# Redesigning a minibinder for D-ribose pyranase

The target was D-ribose pyranase from an Actinomycetes bacterium, possibly a single domain of it.

Target sequence: MGPIVLHGINPLLHGDVLRLLDGAGHGNGIIVADGNFPARALGLPVVVMSTTDVAAAIRATASVTPPDGHAEYAYRWMSPDPGAPAFDDTRQNEALAELRAWAGTMPGAPVARSAFYDVARSCALVIQTIDHSPYCDFILVKGVVVPASAQPVCGGD

Starting binder sequence: DEFDMLLGFLARLAASDDPDNREIARIFERLFAAGDGGLSPRQAAELRARLERADSEQGLFYFDLALRSPRERRRHRRRARRLFRRARRRR

Modelled complex:
Amino acid sequence: MGPIVLHGINPLLHGDVLRLLDGAGHGNGIIVADGNFPARALGLPVVVMSTTDVAAAIRATASVTPPDGHAEYAYRWMSPDPGAPAFDDTRQNEALAELRAWAGTMPGAPVARSAFYDVARSCALVIQTIDHSPYCDFILVKGVVVPASAQPVCGGD
Amino acid sequence: DEFDMLLGFLARLAASDDPDNREIARIFERLFAAGDGGLSPRQAAELRARLERADSEQGLFYFDLALRSPRERRRHRRRARRLFRRARRRR
Repeated sequence: MGPIVLHGINPLLHGDVLRLLDGAGHGNGIIVADGNFPARALGLPVVVMSTTDVAAAIRATASVTPPDGHAEYAYRWMSPDPGAPAFDDTRQNEALAELRAWAGTMPGAPVARSAFYDVARSCALVIQTIDHSPYCDFILVKGVVVPASAQPVCGGD
Repeated sequence: DEFDMLLGFLARLAASDDPDNREIARIFERLFAAGDGGLSPRQAAELRARLERADSEQGLFYFDLALRSPRERRRHRRRARRLFRRARRRR
């Protein structure tokens, strides 16, 4: 099977990823995780995106998944626990720029590492990358896809 | 605690030689130096606009948190100042 499954679809979105994204309920979180994330410990479906660039994984996921405007936070990112040593957050910030572009005016917020796994357990799936940059673990909250032809006449959301 | 995450973010800025992170650090130094009276709305808007130009999502989140949390900002002012002094010595 080639890297491009469907015309107009990001090549990172192979069939297993698309199946799980489609099956995720509105309001569910989608985890995009670095290569060090212990995805199997959560008991969630896990798919691998073979990219060393977590920001690219977020762009791919975002291309087919709208943000949830009803969630308190449309996205979350993992932050070190207090007292953890400093780390190079360049890749984390590149990923956050993609999330900000995706969410528009919808807010995001950090989650401490120790609390991240409890928040993550309510998500629909983990997309695990092979980017081994530190603290590159994110949650995107899936919203409703509304085709332009089906939009409410009264100007709903 | 969100403010503990903020202090961790400041520590990361203090450890960085990146010019963009130095700009972000200067913005936070001014915020924490503002004392009990705080920043005027105009001063806060000017600093926030600088953060927007630096395109720092973490900077914007933590700036807004610090701005709306004057007690926590006062409580941690000395620790924040130590981080900024350390950053200046490295530079």

Every structure and outcome here was a computer prediction, and none was measured in a laboratory.

Trial 1. Under F61P, predicted binding to the target was far worse. F61, in binder helix 4, had rested against target W77, A109 and P110, and with proline the complex could not be modelled reliably. Proline lacks both the broad aromatic face and the backbone NH that a helix uses for hydrogen bonding, so the swap may have emptied a nonpolar contact and distorted the helix at once. It was discarded.

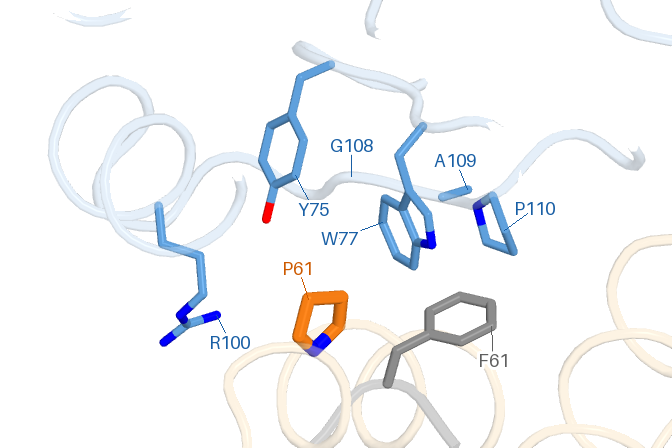
F61P, with the old side chain in gray, the new one in orange and target residues including W77, A109 and P110 in blue. Dashes in these pictures mark polar contacts in a single prediction; only those that persist from model to model count as bonds in the text.

Trial 2. In silico, the M5Q variant's affinity declined relative to the parent sequence. M5, in binder helix 1, had touched target S79, P110 and A112. Glutamine reached S79 and P110 but not A112, and binder Y62 also slipped off P110. A polar amide was probably a poor substitute for methionine on this largely nonpolar patch, and M5 stayed.

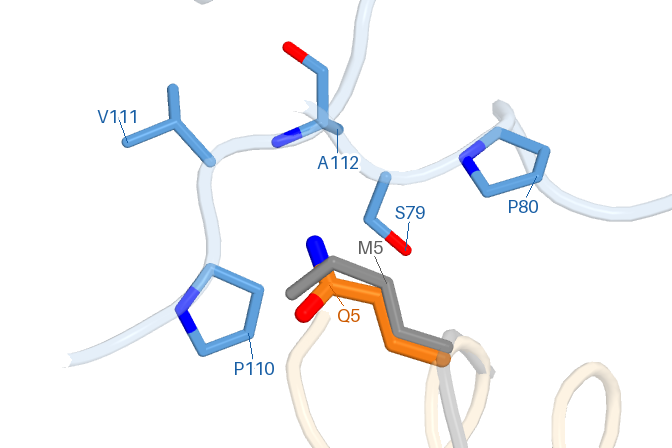
M5Q beside target S79, P110 and A112.

Trial 3. The binder with R12L was predicted to underperform the parent sequence. R12, in binder helix 1, had lain against target A86 and F87 and formed a salt bridge with D89. Leucine touched F87 and D89, but offered the acid no opposite charge. New contacts elsewhere, including a salt bridge from binder D55 to target R100, apparently did not make up for arginine's reach and charge. The swap was dropped.

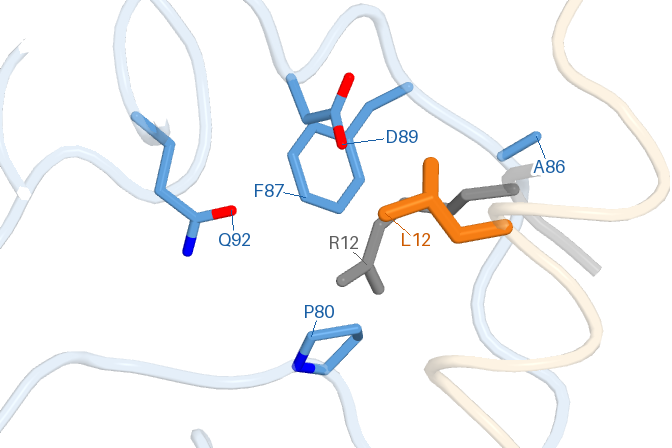
R12L near target A86, F87 and D89.

Trial 4. The takeaway for N21K was that predicted binding improved. N21, in binder helix 2, had made no lasting contact, whereas lysine formed a salt bridge with target D89. Binder R12 gave up its own bridge to D89 and added contacts with target P80 and P85, while binder E57 gained a backbone hydrogen bond to target N93. Binder D4 and M5 lost touch with target P82 and S79, respectively. Lysine plausibly helped by pairing with the acid and freeing R12 to lie along the loop. N21K entered the parent sequence.

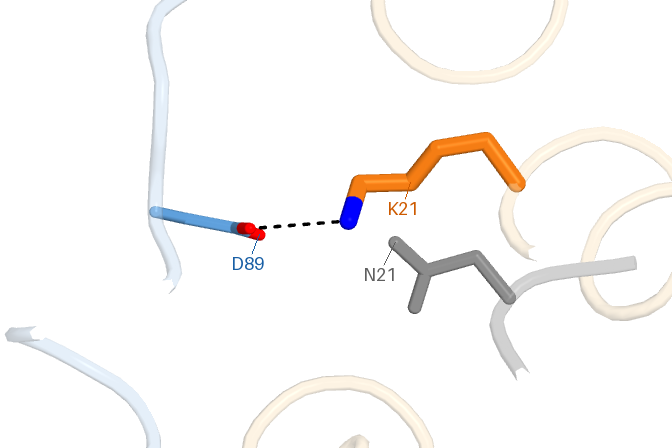
N21K and target D89.

Trial 5. Against the parent sequence, M5S+R12K+E57K+F61Y likely lost on binding by a wide margin. No dependable arrangement emerged, so only the old contacts offered clues. Binder M5 and F61 had flanked target P110, R12 had followed the target loop from P80 to F87, and E57 had met target N93, L96 and A97. Serine removed nonpolar bulk, and lysine at 57 put a positive charge near target R100. Either might have hurt, but no swap could be singled out, and none was kept.

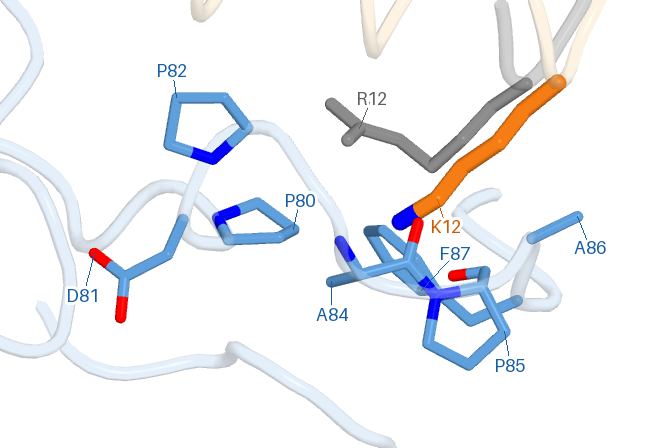
R12K, with the variant laid onto the earlier design's pose, near target P80, P85, A86 and F87.

Trial 6. Under Q58N, modelled binding was better. Q58, in binder helix 4, had touched target L96 and made a hydrogen bond to Q92 and a backbone one to N93. Asparagine kept those bonds and added others to W77 and N93, although it left L96 and binder R12 left target F87. The same amide, one carbon shorter, seemed better placed among these polar groups. Q58N joined N21K in the parent sequence.

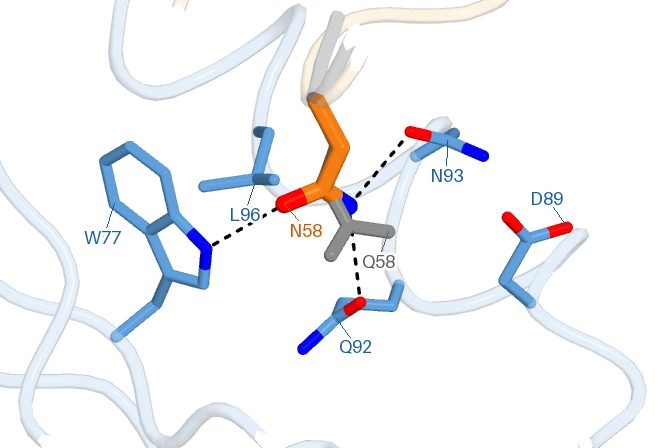
Q58N among target W77, Q92, N93 and L96.

Trial 7. In silico, the A11R variant's affinity was on par with the parent sequence. A11, in binder helix 1, had no persistent partner. Arginine lay against target G83 and hydrogen-bonded to the backbone of P82, G83 and A84, while binder R12 gained a bond to the backbone of target D81. Arginine suits backbone carbonyls, but bonds on an exposed loop compete with water, which might explain why they brought no clear gain. The parent sequence was unchanged.

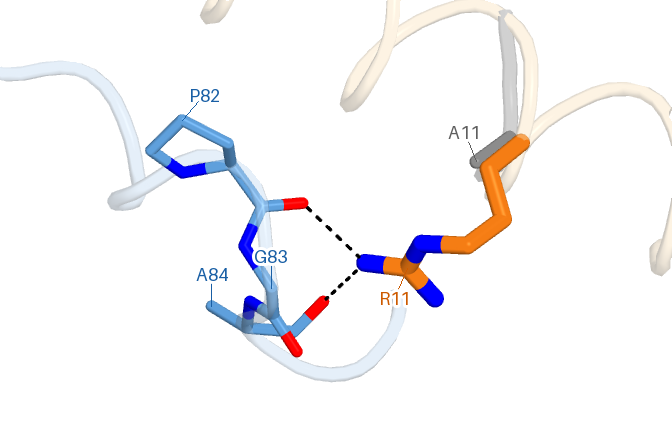
A11R beside target P82, G83 and A84.

Trial 8. The binder with D4E+R12Q+K21Y+L60M was predicted to fall far short of the parent sequence. Binder E4 made firmer contact with target P82, while position 60 still only grazed target R100. Binder Q12 left target P80 and P85 and hydrogen-bonded to D89 and the F87 backbone. Binder Y21 replaced the salt bridge with hydrogen bonds to target D89 and N93, and binder E57 lost N93 and A97. Removing both positive charges near D89 was a plausible cause, though the swaps were not tested separately. All were discarded.

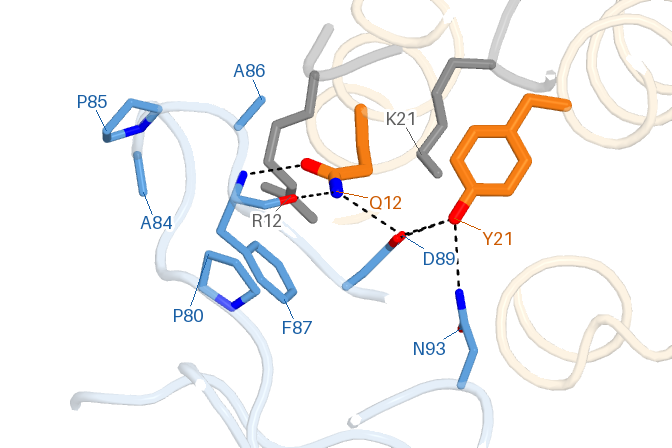
R12Q and K21Y near target P80, P85, F87, D89 and N93.

Trial 9. The takeaway for G8I was that computed binding deteriorated. G8, in binder helix 1, had just brushed target P82, and isoleucine pressed against both D81 and P82. Binder R12 left target P85 and A86, returning to F87 and a salt bridge with D89. The branched side chain may have crowded the loop and displaced its neighbor, so glycine was retained.

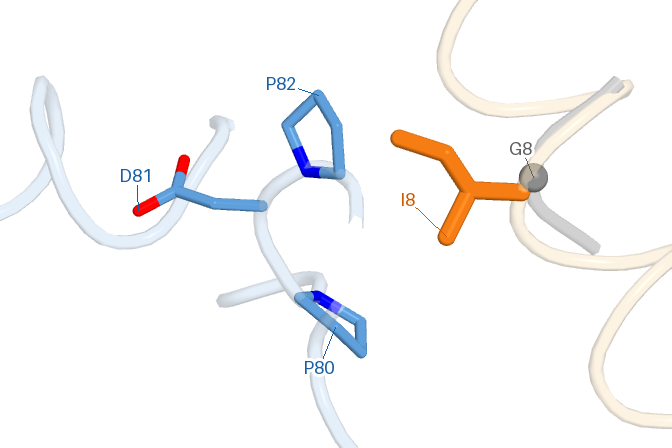
G8I beside target P80, D81 and P82.

Trial 10. Against the parent sequence, R12Y+D55N+S56Y+E57L likely lost heavily on binding. The complex was too uncertain to show new contacts. Binder D55 and S56, in the loop before helix 4, had hardly reached target N93. More was at stake at binder R12, which had covered target P80, P85 and A86, and at binder E57, which had touched target N93, L96 and A97 and formed a salt bridge with R100. Leucine could not supply that bridge, but its share of the loss was unknown. The set was dropped.

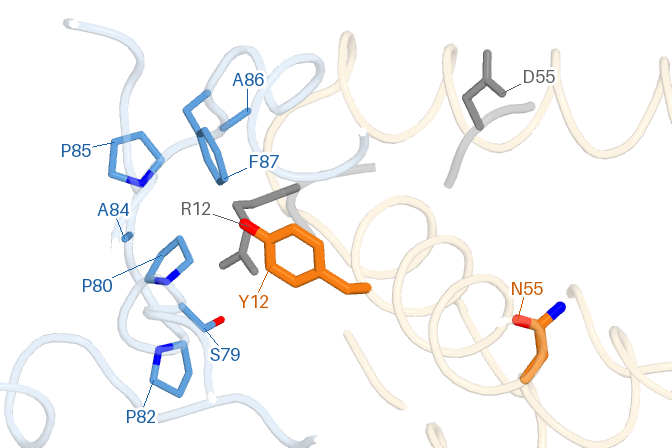
R12Y and D55N, with the variant laid onto the earlier design's pose, and target residues including P80, P85 and A86.

Trial 11. Under D4W+S56V+F61Y+Y62F, predicted binding was much worse. Binder W4 and V56 remained marginal to the interface, like the residues they replaced. In binder helix 4, Y61 kept phenylalanine's contacts with target W77, A109 and P110, and F62 touched P110 where tyrosine had only skimmed it and S79. Elsewhere, binder E57 stopped packing against target N93. These modest changes did not explain so large a decline, and none of the swaps was kept.

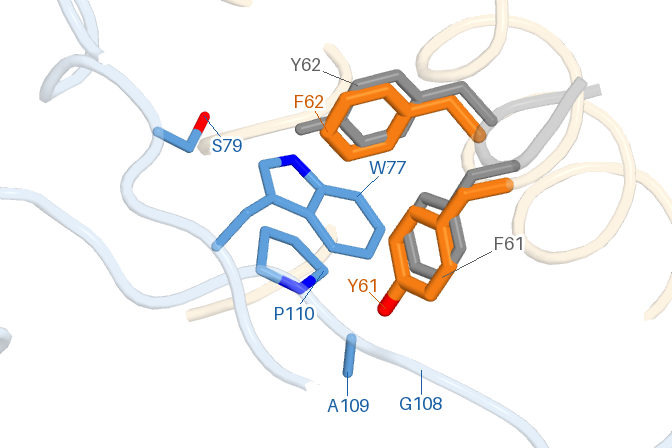
F61Y and Y62F near target W77, S79, A109 and P110.

Trial 12. In silico, the affinity of the E2L+M5L+A11R+D55G variant improved over the parent sequence. In binder helix 1, E2 had only skirted target Y73 and A109, whereas L2 settled on P110. L5 kept methionine's contacts with target P110 and A112 and added S79 and P82. Binder R11 and R12 bonded to the target's loop backbone as in trial 7, G55 stayed peripheral, and N58 lost a hydrogen bond to target N93. Since A11R alone had made no clear difference, better nonpolar coverage by the leucines was a reasonable but untested explanation. All four swaps entered the parent sequence.

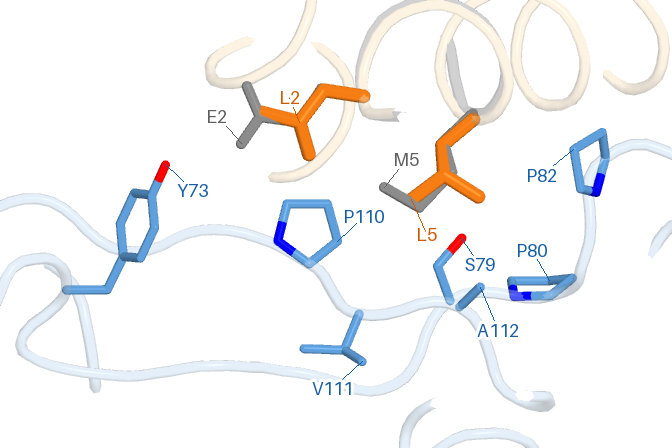
M5L and E2L near target S79, P82, P110 and A112.

Trial 13. The binder with S56L was predicted to match the parent sequence. Serine in this binder loop had grazed target N93, and leucine did little more at D89 and N93. Binder N58 traded hydrogen bonds with target W77 and Q92 for one with D89, and binder R12 moved its bond from the backbone of target D81 to that of A84. Leucine apparently found little to bury at this polar edge, and S56 stayed.

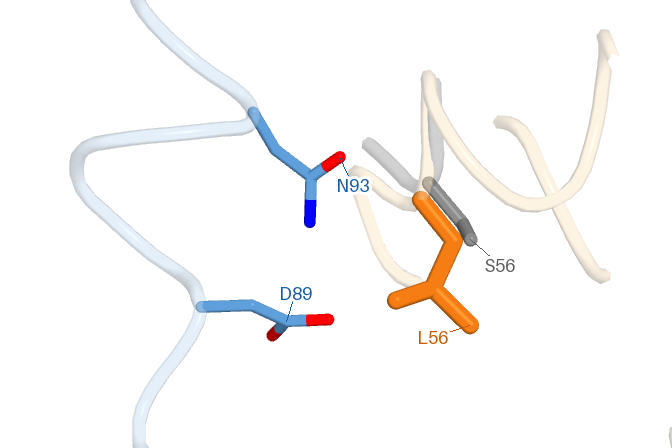
S56L near target D89 and N93.

Trial 14. The takeaway for Y62K was that modelled binding deteriorated sharply. Y62, in binder helix 4, had rested on target P110. Lysine found no stable partner, and the binder shifted on the target. Aromatic rings pack well against proline, so a flexible, charged replacement may have removed a support that held the binder in place. Tyrosine was retained.

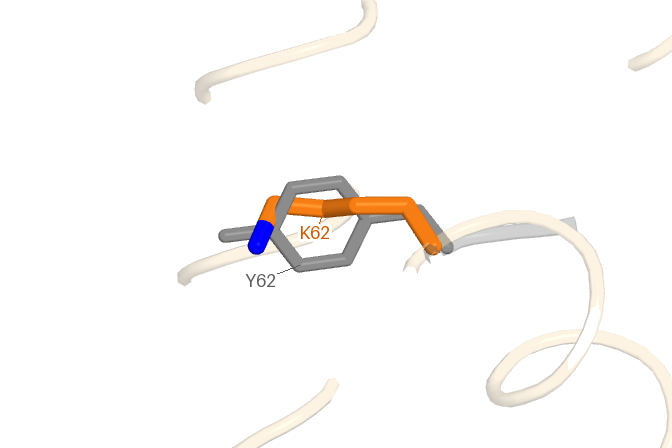
Y62K, with the old binder laid onto the new pose and no target residue close enough to be drawn.

Trial 15. Against the parent sequence, L5S+R11H+R12Q+F61Q likely lost on binding by a long way. Binder S5 hydrogen-bonded to target S79 and still touched P110, but gave up P82 and A112. H11 kept only the contact with target G83, and Q12 slid from target P80 and D81 toward F87. Binder Q61 held on to target W77 and bonded to Y75, but left A109 and P110. New hydrogen bonds apparently could not replace the lost packing and arginine contacts, although the blame could not be divided. The set was discarded.

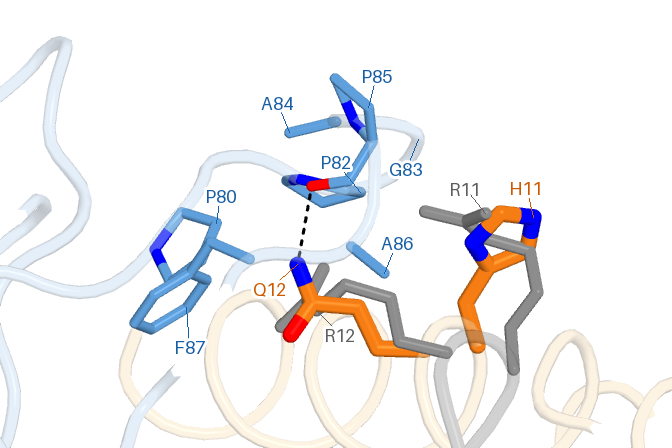
R12Q and R11H along the target loop containing P80, G83, P85 and F87.

Trial 16. Under S56A, predicted binding was essentially unaffected. Like serine, alanine in this binder loop scarcely reached target N93, suggesting that the hydroxyl contributed little. The parent sequence kept S56.

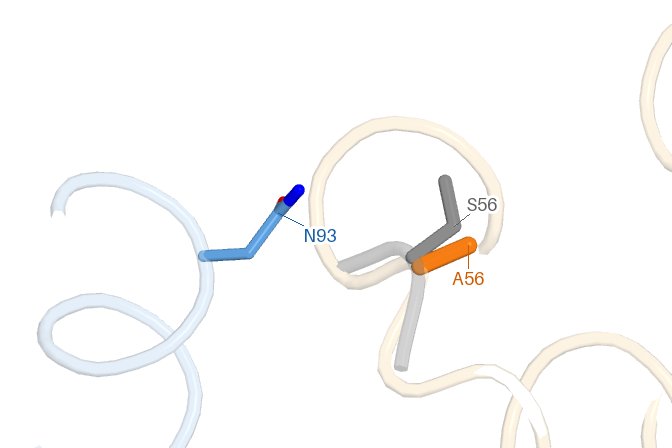
S56A near target N93.

The best design overall came from trial 12 and carried E2L+M5L+A11R+N21K+D55G+Q58N. It was predicted to bind far better than the starting binder, with a confidently modelled interface.

Final binder sequence: DLFDLLLGFLRRLAASDDPDKREIARIFERLFAAGDGGLSPRQAAELRARLERAGSENGLFYFDLALRSPRERRRHRRRARRLFRRARRRR

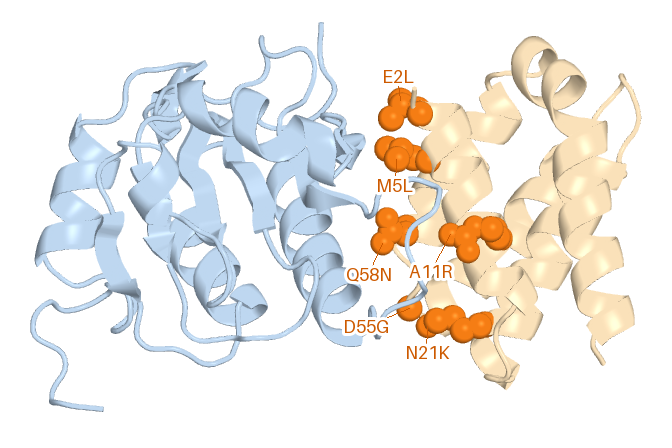
The final complex, with the target in pale blue, the binder in pale orange and side chains that differ from the start as orange spheres.

For this target, the predictions favored nonpolar cover around its P110, supplied by binder L2 and L5 and the aromatic rings of F61 and Y62, with F61 also reaching target W77. Along the target's P80 to A86 loop, they favored arginine at binder position 12 and glycine over a bulky residue at 8, while arginine at 11 made backbone bonds without a clear benefit alone. On the polar side, they favored lysine at binder position 21 for target D89 and a short amide at 58 for target W77, Q92 and N93. Binder E57 complemented target R100, though it was never swapped alone, and position 56 tolerated both alanine and leucine. The predictions argued against proline at 61, glutamine at 5, lysine at 62, leucine at 12 and isoleucine at 8, and against assuming that more contacts meant tighter binding.